A tryptophan on a strand of the FeS-binding protein from Phycisphaerae meets loops from both chains of an antibody Fv. Around it lie neighbouring strands and the target's charged C-terminal tail.

Target sequence: MAAIKKRVWLTFGSKAMVETPALWRMSREYPEVMFDIRQASVTAEIGIMAVLFEGPQEDVAAALNMLQQLGVTVEPIEKSVVEG

Starting Fv: VH: EVQLVQSGAEVKKPGESLKISCKGSGYDFTKDFIGWVRQMPGKGLEWMGIILPKYNFIRYSPSFQGQVTISADKSITTAYLQWSSLKASDTAMYYCARSDRSNILGPLHWGQGTLVTVSS VL: DIVMTQTPLSSPVTLGQPASISCRSSQSVDPDDLFIVLYWLQQRPGQPPRLLIYEVSNRASGVPDRFSGSGAGTDFTLKISRVEAEDVGVYYCMQLNLLNRTFGGGTKVEIK

The two are predicted to dock like this:
Amino acid sequence: MAAIKKRVWLTFGSKAMVETPALWRMSREYPEVMFDIRQASVTAEIGIMAVLFEGPQEDVAAALNMLQQLGVTVEPIEKSVVEG
Amino acid sequence: EVQLVQSGAEVKKPGESLKISCKGSGYDFTKDFIGWVRQMPGKGLEWMGIILPKYNFIRYSPSFQGQVTISADKSITTAYLQWSSLKASDTAMYYCARSDRSNILGPLHWGQGTLVTVSS
Amino acid sequence: DIVMTQTPLSSPVTLGQPASISCRSSQSVDPDDLFIVLYWLQQRPGQPPRLLIYEVSNRASGVPDRFSGSGAGTDFTLKISRVEAEDVGVYYCMQLNLLNRTFGGGTKVEIK
Repeated sequence: MAAIKKRVWLTFGSKAMVETPALWRMSREYPEVMFDIRQASVTAEIGIMAVLFEGPQEDVAAALNMLQQLGVTVEPIEKSVVEG
Repeated sequence: EVQLVQSGAEVKKPGESLKISCKGSGYDFTKDFIGWVRQMPGKGLEWMGIILPKYNFIRYSPSFQGQVTISADKSITTAYLQWSSLKASDTAMYYCARSDRSNILGPLHWGQGTLVTVSS
Repeated sequence: DIVMTQTPLSSPVTLGQPASISCRSSQSVDPDDLFIVLYWLQQRPGQPPRLLIYEVSNRASGVPDRFSGSGAGTDFTLKISRVEAEDVGVYYCMQLNLLNRTFGGGTKVEIK
């Protein structure tokens, strides 16, 4: 039941994807998953946004998978790991 | 190893057009931001804008919006900075810089610079 | 609109002595956010900038351990424990905030 924070780039790579309410659909299915859009650039043909997801680990993973199945490109943003 | 190789120095007159290049290698060129930075003689660094080649996504600094054109050709892993009509105030060193988009906390890589001189 | 203010503008230093460079951001960096990162760049005379420190305190590959970065919130510091001749140049702090980048004005380090 551990809550996690996951940072991603979401890309709506076509007009059809920009016009799809993917975030709204995801939010209805996974109401315990918080998402916070930190920056976005959205035009009629493309949307790119950096989003923080927070919630139970299984729900966050399922929410991101649902976005991928709807056609959203999901790319993780990770902190560098430095050894030494 | 990541390398960014820029085109050579340019000497131009006001009103002329110019397109300078930055060729990336050693990483997936299409998936990371390439930014352009201006350094006027004796001055500091100024961010001009970025491109994400995979999506042809371009974002300009407000100061440079409408002043230059940023583009890329994925087939030759090359980003471009372009002027339609140069001014003497465009005289500067121009750098390209790559930032890792999937790991924004990671290293930043720089090209060697392209000196542009615009004079009558 | 984030502003990065560096002090001093010039830091003449006796060879082998320490140097300290400050950078202040107009906007606080929330450590839990992780979308905002602070870099330090070094530009030696006649050379392009190079990455020196990333994520406030991590040295980039090949950077000597006499360089250290620290800070939190709005205040950040780059220290050189013993300045060497090769350290002459201009040092910039840089805030990378997702799609935006902001440079400090630079600090010239020179041997007196």

All structures here are modelled, and every verdict on binding is a prediction drawn from them, with nothing measured. Antibody residues carry HC (heavy chain) or LC (light chain) and are numbered sequentially along each chain; unprefixed residues are the target's. Each trial mutates the incumbent, the best design so far, and is compared with it.

What does HC R101->I/HC L105->Y/LC L98->I do, given that the arginine lies on W9 and pairs with E75, HC L105 meets S80, and LC L98 touches W9, Q39 and A50? It is expected to hurt. No reliable pose emerges, so the lost salt bridge is only a possible cause.

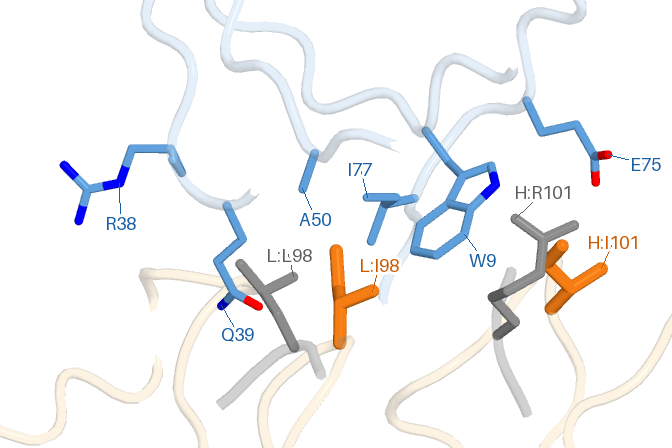
LC L98->I/HC R101->I near W9, Q39 and E75, with old side chains gray, new ones orange and target residues blue. Throughout, dashed lines are the polar contacts of just the one model drawn; the discussion ignores those that don't recur across predictions.

HC Y55 rests on T11 and I46, while HC L52 grazes I48 and LC Y54 grazes S80 and V82. How does HC L52->S/HC Y55->S/LC Y54->F fare? It ranks far worse. The model settles on no clear arrangement, but two small serines plausibly leave the strands poorly covered.

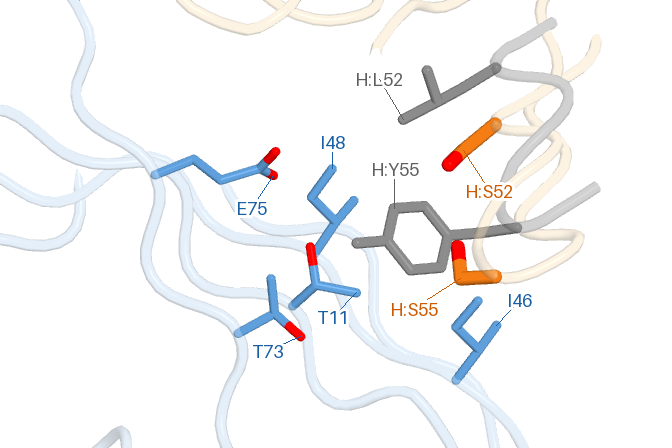
HC Y55->S/HC L52->S beside T11, I46 and I48.

What about LC Y54->I alone, at that framework position near S80 and V82? The calculation favors it, and it becomes the incumbent. The isoleucine makes no lasting contact and LC E55 stops packing against K79, so the contacts do not explain the gain.

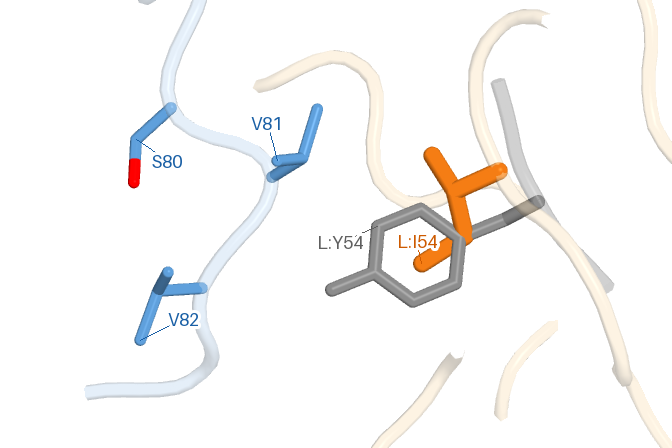
LC Y54->I near S80, V81 and V82.

HC F57 covers S41 and I48, LC L34 touches R7 and K79, and LC L99 meets W9 and Q39. What follows from HC F57->R/LC L34->Y/LC L99->M? The design is predicted to bind far worse. With no dependable pose and three packing residues changed, the cause cannot be assigned.

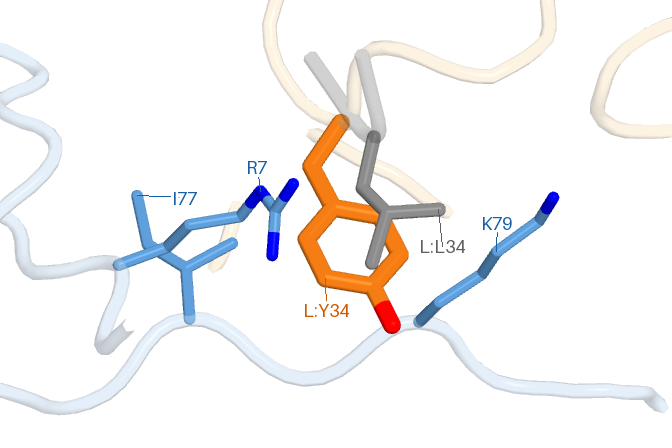
LC L34->Y beside R7, I77 and K79.

How does HC D100->P/LC L34->G/LC V37->G compare, when only the leucine, on R7 and K79, had steady contacts? It ranks better, and all three mutations are kept. LC G34 merely brushes the target, while LC D33 gains a backbone hydrogen bond to R7. Altered loop shape may be responsible, since glycine frees a backbone and proline restricts it.

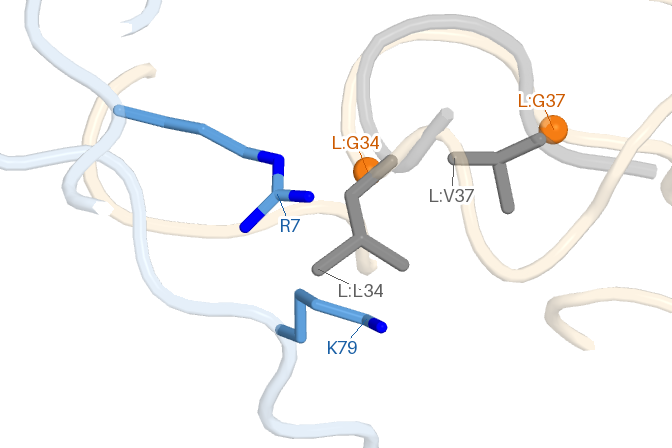
LC L34->G/LC V37->G near R7 and K79.

HC R101 engages W9 and E75, HC S102 bonds backbone to backbone with E78, and LC G34 skims R7, I77 and K79. What comes of HC R101->F/HC S102->Q/LC G34->W? It is predicted to stabilize the complex and becomes the incumbent.

The phenylalanine gives up the salt bridge but lies against W9 and E75, and both heavy-chain positions keep their backbone bonds. The glutamine packs against E75 and hydrogen-bonds to the P76 backbone, while HC Y55 gains a bond to E75. The tryptophan spans R7, I77, E78 and K79. Broader coverage of the strand and tail probably helps, though this trial cannot divide the credit.

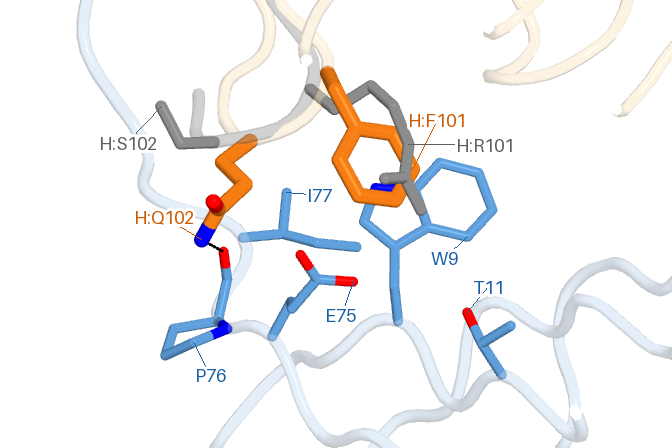
HC R101->F/HC S102->Q beside W9, E75 and P76.

HC N103 grazes I77, E78 and S80, HC L105 lines S80 through E83, and LC L98 touches W9. Where does HC N103->Q/HC L105->H/LC L98->F land? It ranks far worse. The glutamine meets E78, the histidine keeps only S80, and the phenylalanine spreads across the strands as HC F33 loses W9. Lost tail packing and crowding at W9 could both contribute.

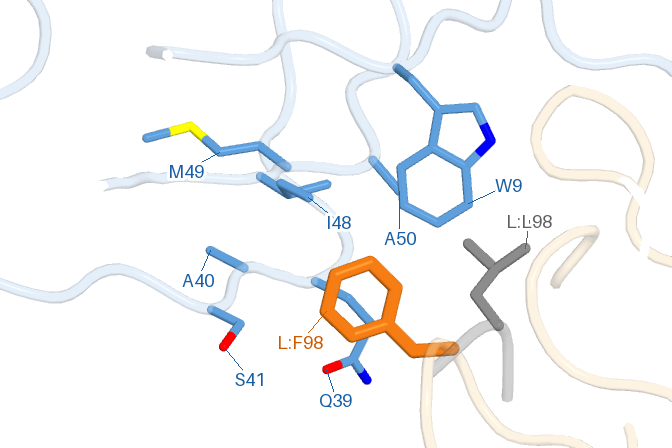
LC L98->F among W9, Q39, S41 and A50.

What happens with HC R59->Y/HC R98->G/HC Q102->M, whose old residues respectively skim A40 and S41, pair with E83, and engage E75, P76 and E78? The calculation disfavors it. Tyrosine packs against S41 and methionine against E75 and P76, but the E83 salt bridge and P76 hydrogen bond vanish. The added packing apparently cannot repay those polar losses.

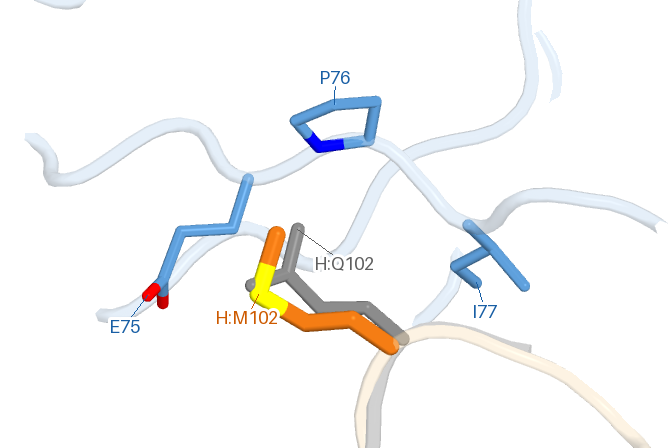
HC Q102->M beside E75, P76 and I77.

What does LC L98->F do by itself, replacing a leucine on W9? Predicted binding is far worse. The ring touches W9, Q39, A40, S41 and A50, yet HC F33 again loses W9, and LC W34 loses E78 and K79. A bulky residue here seems to win its contacts by displacing others.

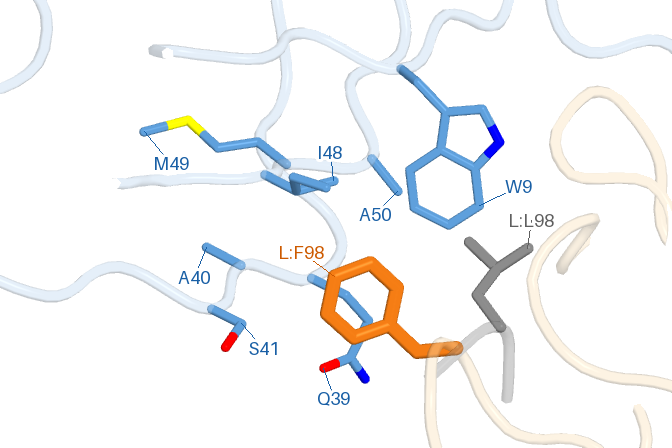
LC L98->F with W9, Q39, A40 and A50.

HC Q102 bonds to P76, HC L105 lines the tail, and LC W34 bridges R7 and I77 through K79. How does HC Q102->V/HC L105->H/LC W34->G turn out? It is expected to hurt. Valine retains only the E78 backbone bond, histidine hydrogen-bonds to S80 but abandons V81 through E83, and glycine hardly reaches the target. Reduced coverage is the likely cost.

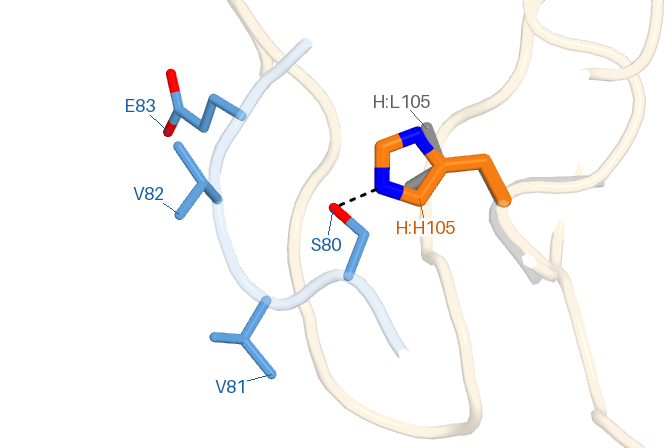
HC L105->H along S80, V81, V82 and E83.

And HC N103->Q alone, where the asparagine lightly touches I77, E78 and S80? It ranks about the same, so the incumbent stays. The glutamine only brushes E78, suggesting that neither amide contributes much.

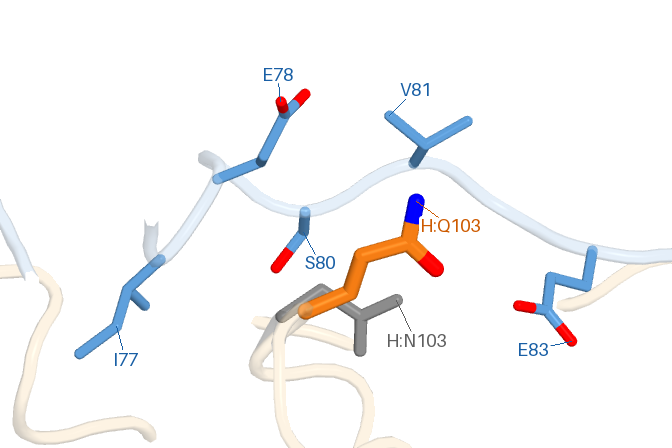
HC N103->Q near I77, E78 and S80.

HC I104 rests against K79, so what is the effect of HC I104->F? It is predicted to destabilize the complex. The new residue packs against I77 instead and makes a backbone hydrogen bond to S80, while HC F33 loses W9. The larger ring may shift how the heavy chain sits.

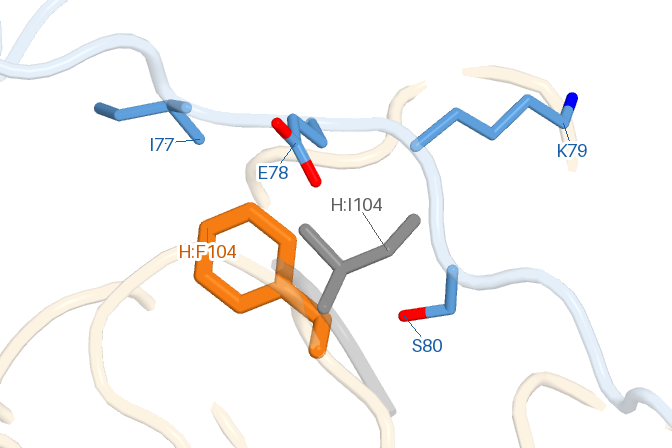
HC I104->F beside I77, K79 and S80.

With HC L105 on the tail, LC D33 paired with R38 and LC L98 on W9, how does HC L105->Q/LC D33->L/LC L98->V fare? It is strongly disfavored by the calculation. Glutamine touches S80 and bonds to the V81 backbone, leucine finds no steady partner, and valine meets W9, Q39 and A50. LC D30 takes over the R38 salt bridge, so thinner tail packing and the loss of HC Q102's bond to P76 may matter more than the missing charge.

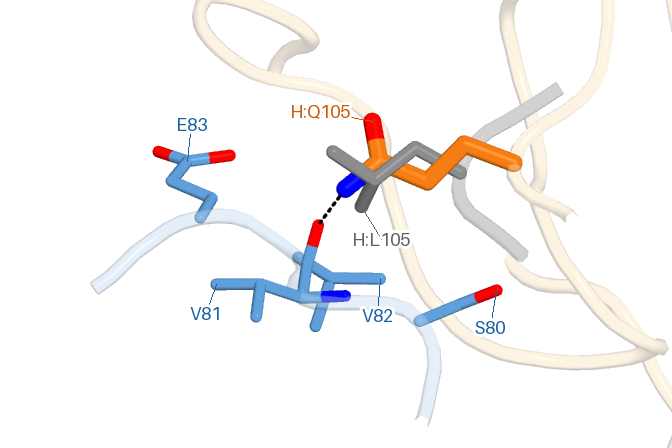
HC L105->Q along S80, V81, V82 and E83.

What if HC F57->H swaps one ring for another over S41 and I48? The design is predicted to bind worse. Histidine keeps both contacts and even adds a hydrogen bond to S41, so the contacts alone give no explanation. Perhaps burying a polar ring beside I48 costs more than that bond returns.

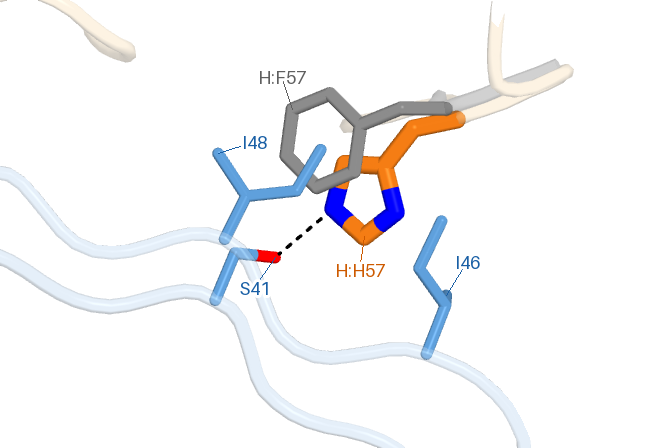
HC F57->H near S41, I46 and I48.

HC F101 lies against W9 and E75. What does HC F101->I change? It is expected to hurt greatly. Isoleucine keeps the W9 packing and backbone bond but leaves E75. HC K54 and HC Y55 also lose their polar links to E75, and HC Q102 its bond to P76. Although new contacts form elsewhere, the aromatic ring appears to support a network that a branched side chain cannot.

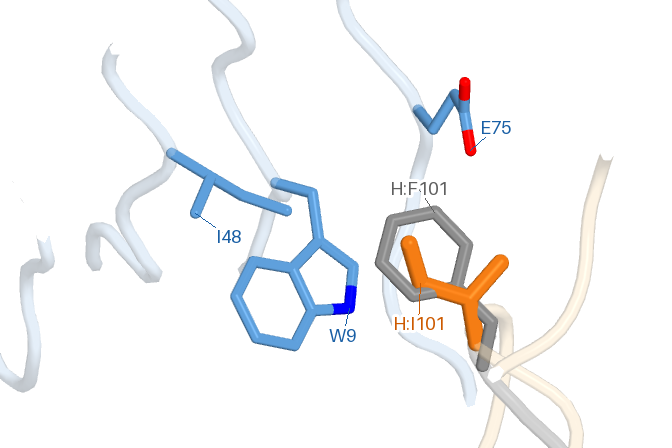
HC F101->I with W9, I48 and E75.

HC F57 covers S41 and I48, HC P100 grazes E83, and LC W34 spans R7 and I77 through K79. Where does HC F57->M/HC P100->N/LC W34->Q stand? It ranks far worse. Methionine preserves both contacts, asparagine has no steady one, glutamine keeps only R7 and K79, and HC F33 loses W9. Less aromatic surface and a looser loop are both plausible causes.

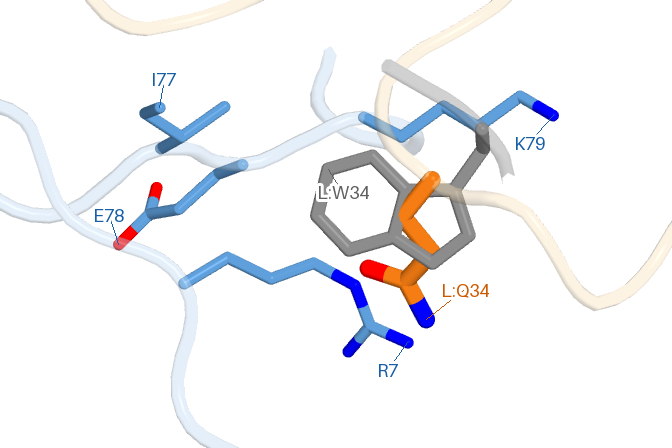
LC W34->Q beside R7, I77, E78 and K79.

What results from HC Q102->E/HC I104->P/LC W34->G, replacing the glutamine on E75 and P76, the isoleucine on K79 and the tryptophan between R7 and the tail? It is predicted to destabilize the complex severely. Glutamate keeps the E78 backbone bond but puts negative charge near E75. Proline trades K79 packing for a backbone bond to S80, and glycine only skims R7 and I77. Repulsion probably compounds the lost packing.

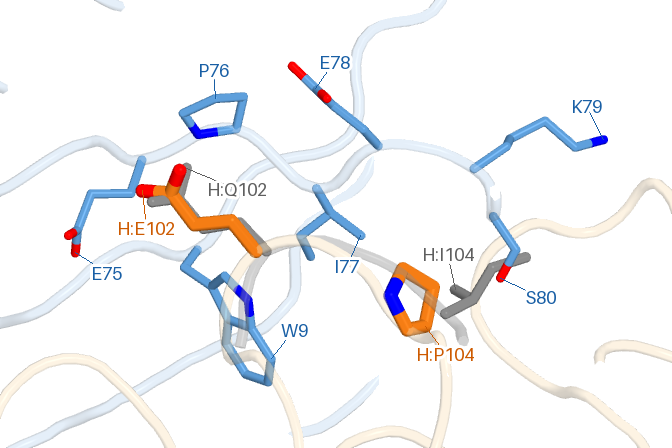
HC Q102->E/HC I104->P near E75, E78, K79 and S80.

The best design overall carries HC D100->P/HC R101->F/HC S102->Q and LC L34->W/LC V37->G/LC Y54->I. It is predicted to bind far better than the start, with moderate confidence in the modelled interface.

Final Fv: VH: EVQLVQSGAEVKKPGESLKISCKGSGYDFTKDFIGWVRQMPGKGLEWMGIILPKYNFIRYSPSFQGQVTISADKSITTAYLQWSSLKASDTAMYYCARSPFQNILGPLHWGQGTLVTVSS VL: DIVMTQTPLSSPVTLGQPASISCRSSQSVDPDDWFIGLYWLQQRPGQPPRLLIIEVSNRASGVPDRFSGSGAGTDFTLKISRVEAEDVGVYYCMQLNLLNRTFGGGTKVEIK

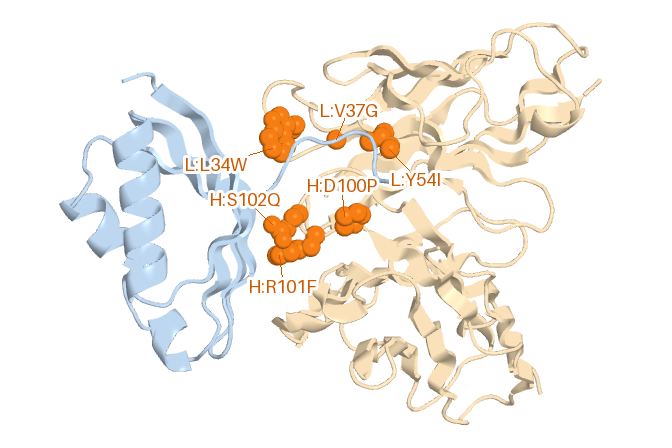
The whole final complex, with the target pale blue, the binder pale orange and side chains that differ from the start as orange spheres.

The predictions favor a binder that surrounds W9 with HC F33, HC F101, LC L98 and LC L99. Single mutations give the firmest guidance: phenylalanine over isoleucine at HC 101, leucine over phenylalanine at LC 98, phenylalanine over histidine at HC 57 beside I48, and isoleucine over the aromatic residue tried at each of HC 104 and LC 54.

Combined mutations suggest, less firmly, a neutral hydrogen-bond donor at HC 102 for the P76 backbone, a broad ring at LC 34 between R7 and the tail, tyrosine at HC 55, and leucine at HC 105 along S80 through E83. The favored model also pairs HC K54 with E75, HC R98 with E83 and LC D33 with R38. The calculations argue against negative charge beside E75, reduced packing along the tail, and extra bulk that gains contacts while separating HC F33 from W9.